Student: The target is a type II toxin-antitoxin system RelE/ParE family toxin from the Bacteroidota/Chlorobiota group.

Target sequence: MKVISSQKFEKDLNKFPKITIDRIITKIKDLETGKENLDIRKLKSGSDYRLRVGDYRIIFEYDKLENETVILLHTVIHRKDAYK

Starting nanobody, numbered sequentially: QVQLQESGGGLVQAGGSLRLSCAASGSISRYFMMTWYRQAPGKQREWVATMLSSGTIFYASSVEGRFTLSRDNAKNTVYLQMNSLKPEDTAVYYCNLYQNGVDYWGQGTQVTVSS

Folding the sequences together gives this model.
Amino acid sequence: MKVISSQKFEKDLNKFPKITIDRIITKIKDLETGKENLDIRKLKSGSDYRLRVGDYRIIFEYDKLENETVILLHTVIHRKDAYK
Amino acid sequence: QVQLQESGGGLVQAGGSLRLSCAASGSISRYFMMTWYRQAPGKQREWVATMLSSGTIFYASSVEGRFTLSRDNAKNTVYLQMNSLKPEDTAVYYCNLYQNGVDYWGQGTQVTVSS
Repeated sequence: MKVISSQKFEKDLNKFPKITIDRIITKIKDLETGKENLDIRKLKSGSDYRLRVGDYRIIFEYDKLENETVILLHTVIHRKDAYK
Repeated sequence: QVQLQESGGGLVQAGGSLRLSCAASGSISRYFMMTWYRQAPGKQREWVATMLSSGTIFYASSVEGRFTLSRDNAKNTVYLQMNSLKPEDTAVYYCNLYQNGVDYWGQGTQVTVSS
């Protein structure tokens, strides 16, 4: 499943500690390959989902591009900010 | 399928510089992630730097400020400029291109930094 990142996602990721960046990059690959045991939940409003990575949440949605489903990465936030 | 060939490794004194190249057999502009990893004997592979297709670059803290990742799409080549080298940078350096669930790897190039 193809992943597409946004400028906002990349900017937000760049703010975090470098070891966190490596973990998140790895989890993006896991998300794209459909690895089991990923902690994914649909957010209550809109079409967004979140993938938990330790204390961080990757916010994304599924979308269609031609005949294929793609993953659009919107942002990454610390869990303390996830309910705001 | 793309094939990758690293080059530019060698022996260098501490404080010196090397420029690693990763030549691809096809276009690199379609790959979502372009990454350098390194592995010293007996140690786990360590992430060094990643460039996204957008051009945004992330560096490991151990190399930030000393290493610069770049690309030349016309030459299908990814570069790692390594400045202010330290003995701790001694490793085999691997180039990786990633797209659509698939990782493509080179064979690696040895970098040795003498004190």

Tutor: Every structure and binding outcome here is a computer prediction, not a measurement.

Student: What happens with the nanobody swaps L52R in CDR2 and N96T in CDR3?

Tutor: The starting design has no reliable pose, so neither old residue has assignable contacts. The variant ranks lower, and we keep the start. It also lacks a dependable pose, leaving the reason unclear.

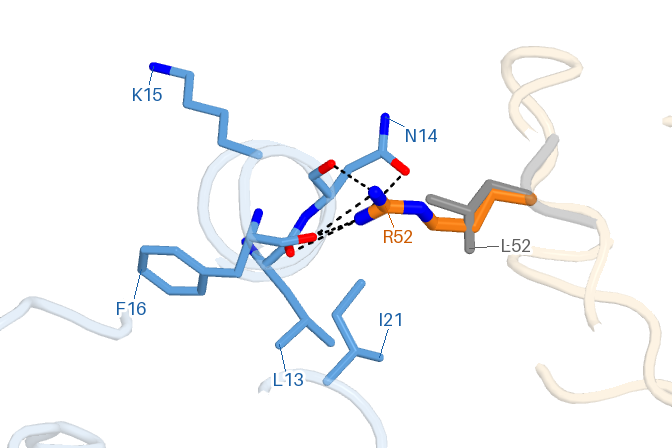
L52R near target L13, N14 and I21, with the old binder overlaid on the new pose; old side chains are gray, new ones orange and target residues blue. Only one of the repeated predictions is pictured each time, with dashes for its possible hydrogen bonds; the text follows the consensus of the predictions, so the two can differ.

Student: And Y59A in CDR2 with N96Y, again without known contacts?

Tutor: That underperforms the start in silico. Its placement stays uncertain, so no contact explains the drop.

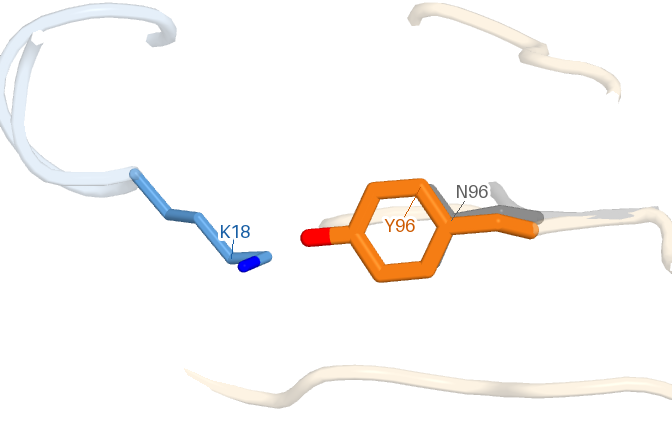
N96Y near target K18, with the old binder overlaid on the new pose.

Student: How about M33F in CDR1 with N96S, from the same unplaced start?

Tutor: Predicted binding is stronger, and this becomes the running best. A definite pose appears, with F33 against the target's helical I25, I28 and K29, while S96 makes no consistent contact. The ring plausibly anchors on that largely hydrophobic surface, though the swaps aren't separated.

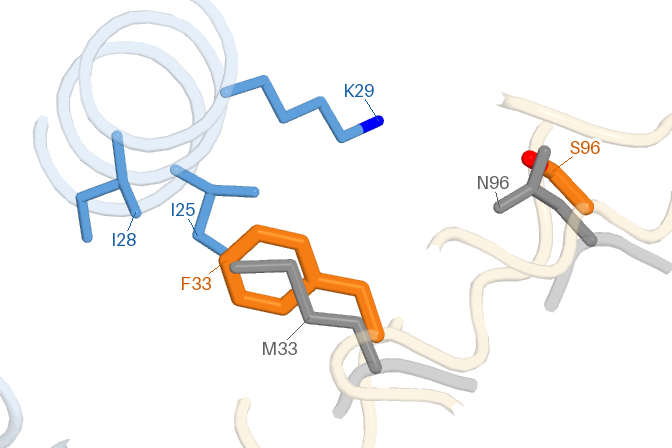
M33F and N96S with target I25, I28 and K29.

Student: Next come F32Y and T50S. In CDR1, F32 rests on target V3 and S5; in CDR2, T50 touches target I25.

Tutor: The design ranks far lower and has no trustworthy pose. Adding a hydroxyl at 32 or removing a methyl at 50 could each weaken nonpolar packing.

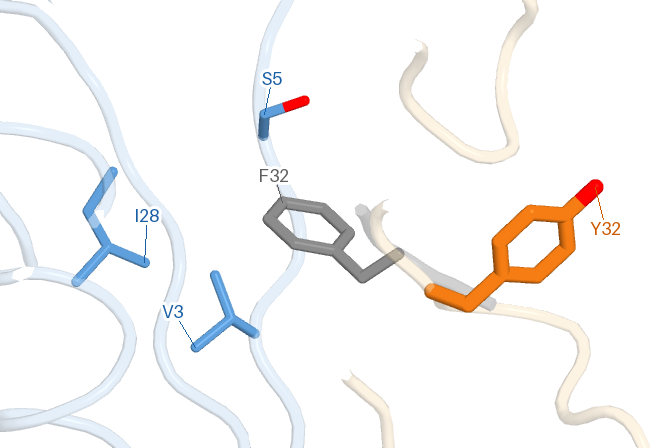
F32Y overlaid on the earlier pose, near target V3, S5 and I28.

Student: What about F32S with G101E? CDR3's G101 only grazes target E32 and T33.

Tutor: Predicted binding is much weaker, and the pose becomes uncertain. Serine gives up the ring that met V3, and glutamate may put negative charge beside target E32. Either could be responsible.

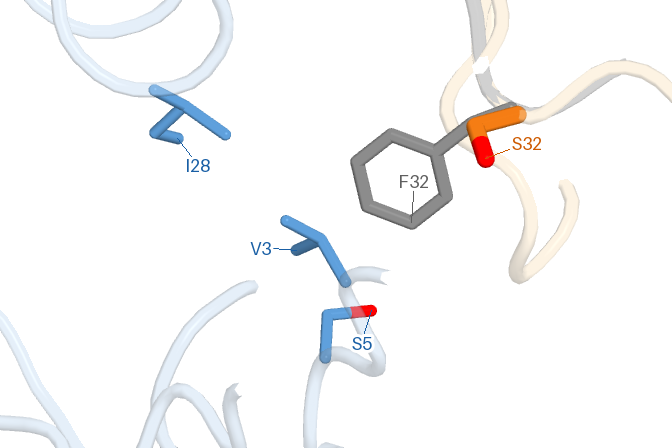
F32S overlaid on the earlier pose, near target V3, S5 and I28.

Student: D103 in CDR3 forms a salt bridge with target K29. How does D103E fare?

Tutor: It ranks below the running best, with no secure pose. The charge is unchanged, so perhaps this particular interface accommodates the extra length poorly.

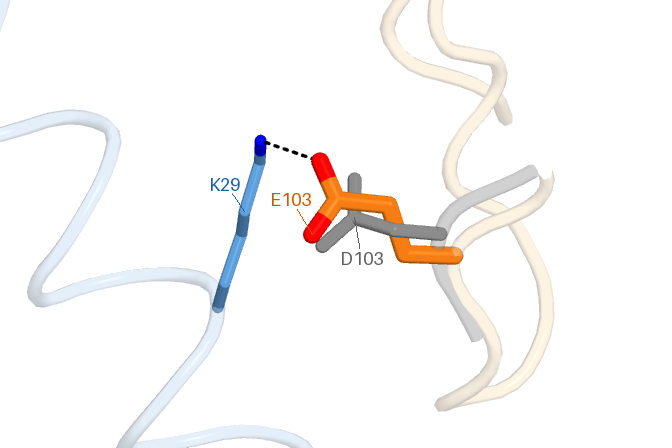
D103E with target K29.

Student: And T50I alone, at the contact with target I25?

Tutor: It underperforms badly in silico, and the model no longer settles on a pose. Isoleucine might seem a natural partner for I25, but the space may be too tight, or threonine's hydroxyl may matter.

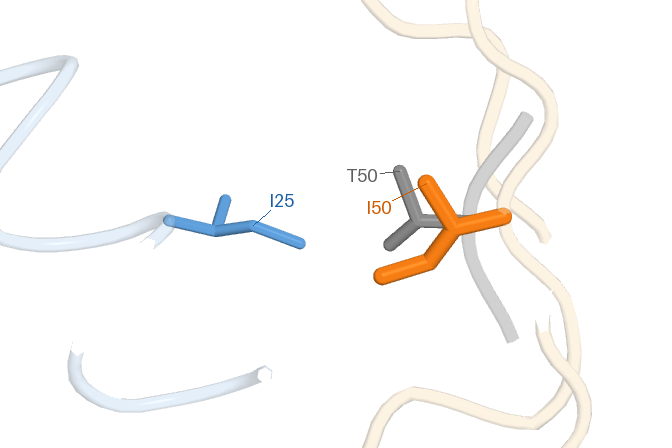
T50I with target I25.

Student: Now F33M with N100K. F33 lies on target I25, I28 and K29, and CDR3's N100 brushes target K2 and E32.

Tutor: This ranks much lower and loses its defined pose. That fits a need for the ring at 33, although a new lysine near target K2 could also be unfavorable.

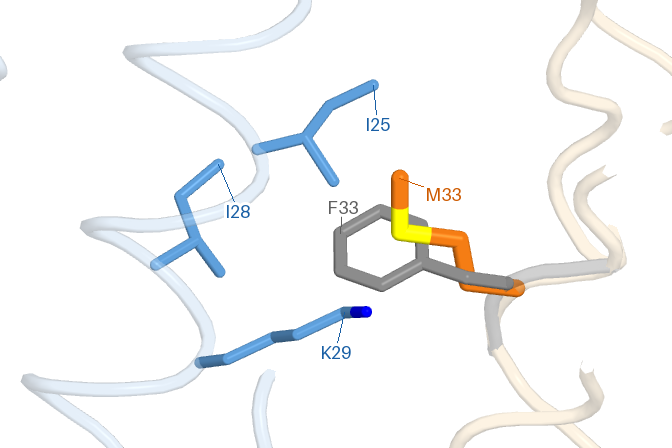
F33M overlaid on the earlier pose, near target I25, I28 and K29.

Student: What of S54K and Y98N? CDR2's S54 hydrogen-bonds to target E10, while CDR3's Y98 packs against target K29 and E32 and hydrogen-bonds to E32.

Tutor: Predicted binding is far weaker, with no reliable placement. Lysine complements E10 in charge but may overshoot a short hydrogen bond, and asparagine may not reach tyrosine's partners.

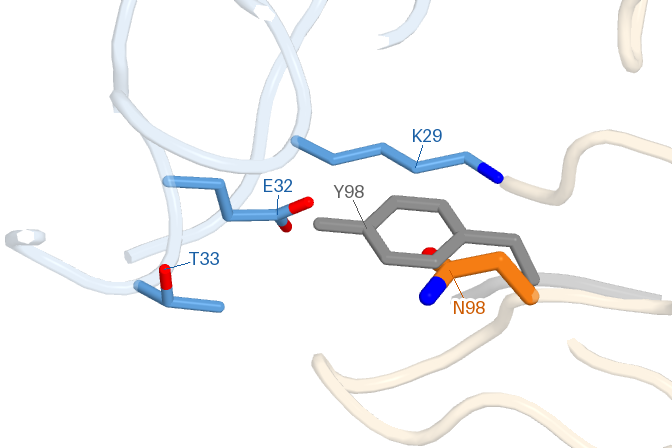
Y98N overlaid on the earlier pose, near target K29, E32 and T33.

Student: L52 now sits against target E10. What does L52F do?

Tutor: It outperforms the running best by a wide margin in silico and replaces it. F52 keeps E10 and adds target L13 and I25, although binder F32 loses V3. The larger ring probably fills a hydrophobic space between the target's helices that leucine leaves open.

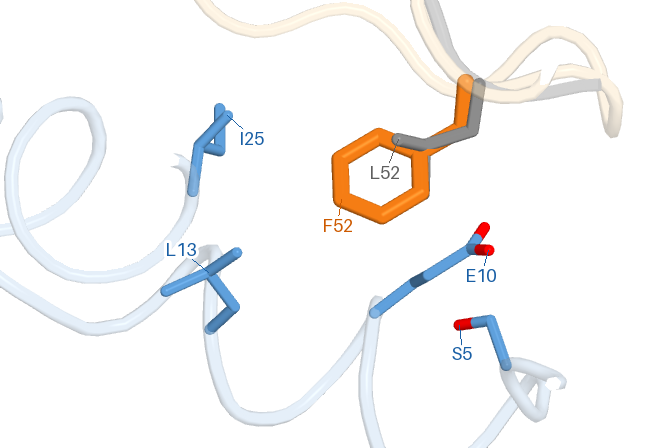
L52F with target S5, E10, L13 and I25.

Student: Suppose F52L gives up that ring, alongside F58Y. F58, also in CDR2, lies on target L13, N14 and I21.

Tutor: The pair ranks far lower. L52 touches only E10, while binder F32 regains V3. Y58 keeps its packing and adds a hydrogen bond to the backbone of target E10. Losing F52 could account for the drop, so tyrosine isn't necessarily at fault.

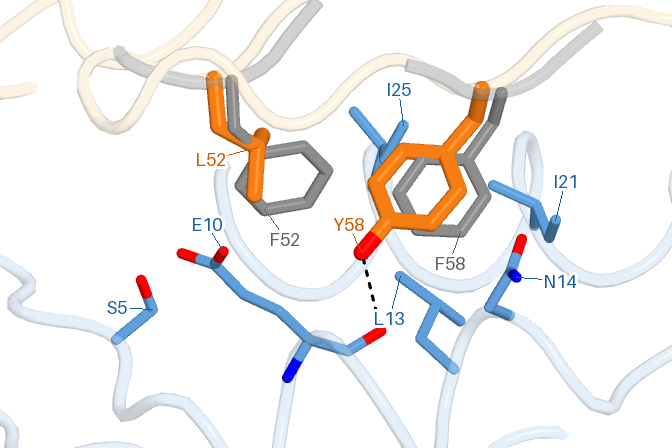
F58Y and F52L with target E10, L13, N14, I21 and I25.

Student: With F52 in place, D103 still pairs with target K29. What does D103E do here?

Tutor: Predicted binding is about the same, so the running best keeps D103. E103 holds the salt bridge, while binder F32, Y37 and F52 gain contacts with target V3, K29 and F9, respectively, to no net benefit. A better anchored interface may tolerate the longer acid.

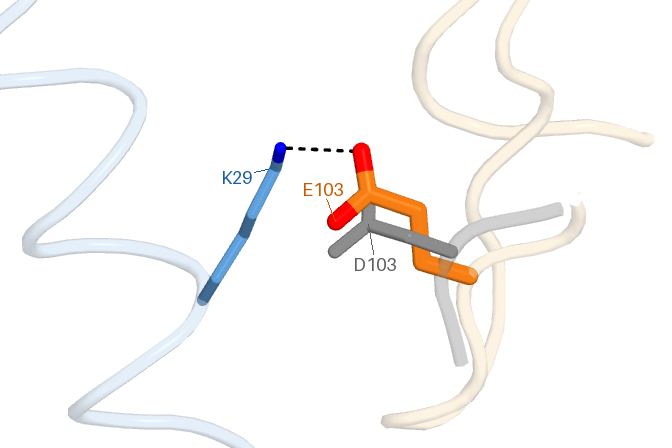
D103E with target K29.

Student: Then F33H with G101K? F33 covers target I25, I28 and K29, and G101's backbone now hydrogen-bonds to target E32.

Tutor: That underperforms heavily in silico, leaving no dependable pose. Histidine is probably too polar for the isoleucines, and a side chain at 101 may disturb the loop, even one opposite in charge to E32.

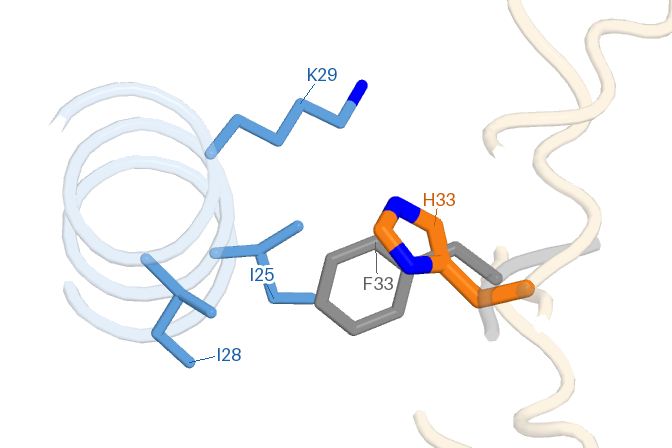
F33H overlaid on the earlier pose, near target I25, I28 and K29.

Student: How about T50D and F58V? T50 meets target I25, and F58 meets L13, N14 and I21.

Tutor: Predicted binding is much weaker, and the pose is unresolved. Aspartate would bring charge against a hydrophobic residue, and valine would cover less surface. Both could contribute.

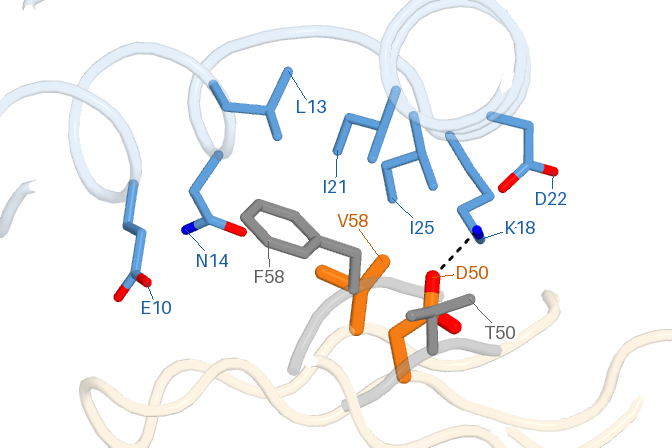
F58V and T50D with target L13, N14, I21 and I25.

Student: And F58I by itself, at those same contacts?

Tutor: It ranks far below the running best. I58 still touches L13, N14 and I21, but F52 loses target I25, and framework E64 loses its salt bridge to target K18. The flat ring seems to seat the surrounding interface in a way that hydrophobicity alone cannot.

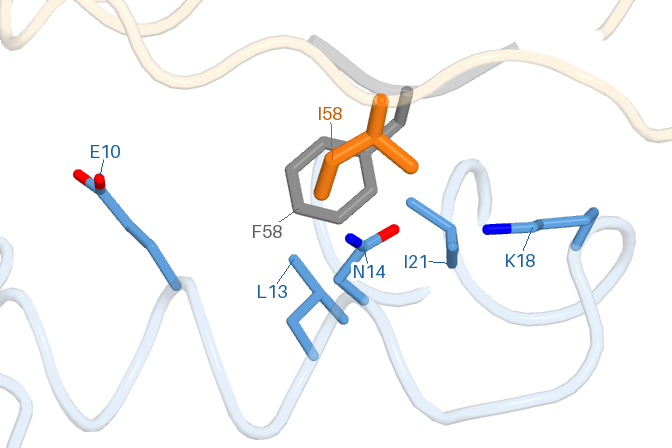
F58I with target L13, N14, K18 and I21.

Student: What about Y98E with D103E? Y98 packs on target K29 and E32, with a hydrogen bond to E32, and D103 bridges to K29.

Tutor: The pair ranks higher and becomes the running best. E98 packs against K29 and forms the salt bridge, while E103 only skims K29 and T33. Binder Y31 gains target I4, F33 gains V3, and T35 hydrogen-bonds to K29; F32 loses S5, and F33 loses I25 and K29. Since D103E alone is neutral on this background, the new charge pair at 98 probably drives the gain, perhaps with help from E103.

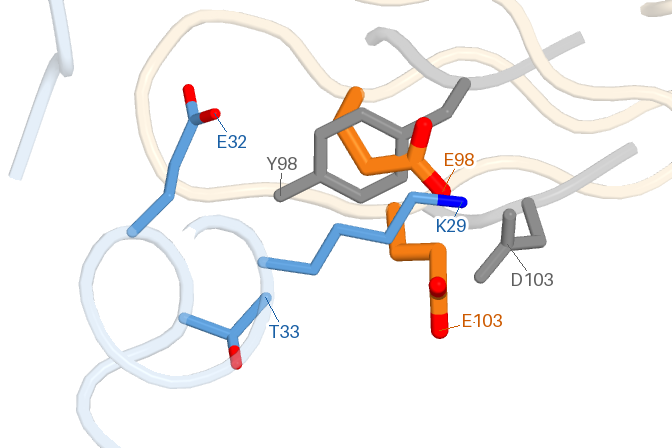
Y98E and D103E with target K29, E32 and T33.

Student: Now S96N and V102A, both in CDR3. S96 has only a faint contact with target K29, and V102 with target E32.

Tutor: Predicted binding is stronger, so both swaps are carried forward. N96, the starting residue, hydrogen-bonds to K29 as binder T35 lets go, and A102 grazes target T33. F52 also gains target I28, and E98 gains T33. Asparagine's longer reach may suit the lysine, or alanine may let the loop settle.

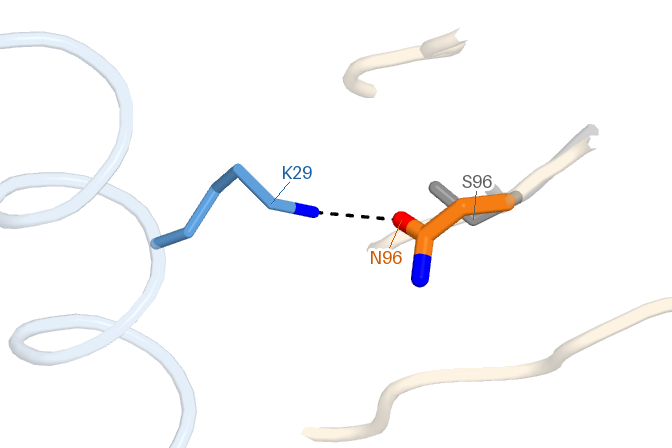
S96N with target K29.

Student: What happens with Q99E and G101F? CDR3's Q99 lightly touches target E32, which G101 holds through its backbone.

Tutor: The design ranks much lower and can't be placed reliably. E99 may repel E32, and a bulky ring at 101 may crowd the backbone bond.

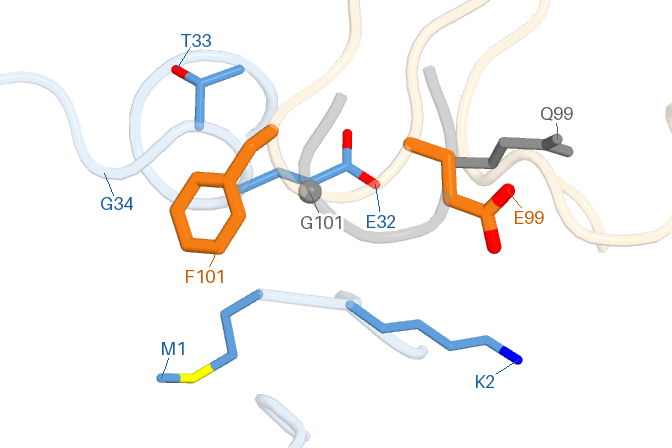
G101F and Q99E with target M1, K2, E32 and T33.

Student: And T56G with G101H? CDR2's T56 packs against target E10 and hydrogen-bonds to it, while G101 has that bond to E32.

Tutor: It underperforms sharply in silico, without a settled pose. Glycine removes the hydroxyl available to E10, and histidine may distort the CDR3 loop.

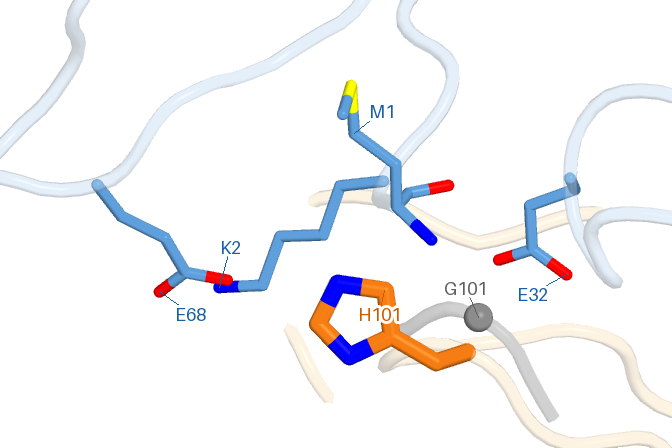
G101H with target M1, K2, E32 and E68.

Student: Which design is best overall?

Tutor: The one carrying M33F, L52F, Y98E, V102A and D103E, with N96 restored. It ranks far above the start and has a confidently predicted interface.

Final sequence: QVQLQESGGGLVQAGGSLRLSCAASGSISRYFFMTWYRQAPGKQREWVATMFSSGTIFYASSVEGRFTLSRDNAKNTVYLQMNSLKPEDTAVYYCNLEQNGAEYWGQGTQVTVSS

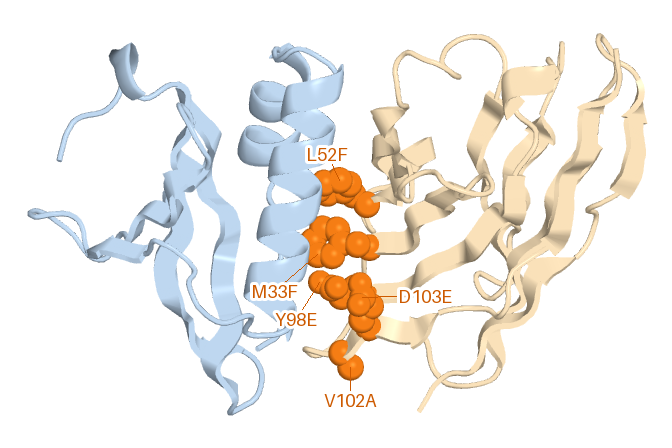
The final complex, with the target pale blue, the binder pale orange and side chains that differ from the start as orange spheres.

Student: So what does this target want from a binder?

Tutor: The predictions favor phenylalanines at binder positions 33, 52 and 58. Together they cover the target's hydrophobic V3, F9, L13, I21, I25 and I28, with single swaps supporting 52 and 58 most clearly. Framework W47 adds packing on I21, D22 and I25, T50 fits against I25, and Y31 lies on K2, I4 and L65.

Around that core, they favor matched polar partners. Target K29 takes salt bridges from E98 and E103 and a hydrogen bond from N96. Target E10 takes the small hydroxyl side chains of S54 and T56, and K18 pairs with E64 and the Y59 backbone. Target E32 bonds to the backbones of N100 and G101.

The predictions disfavor aliphatic replacements for the rings and isoleucine at 50. Changes to F32 and G101, and serine or aspartate at 50, also look risky, though those appear only in paired swaps.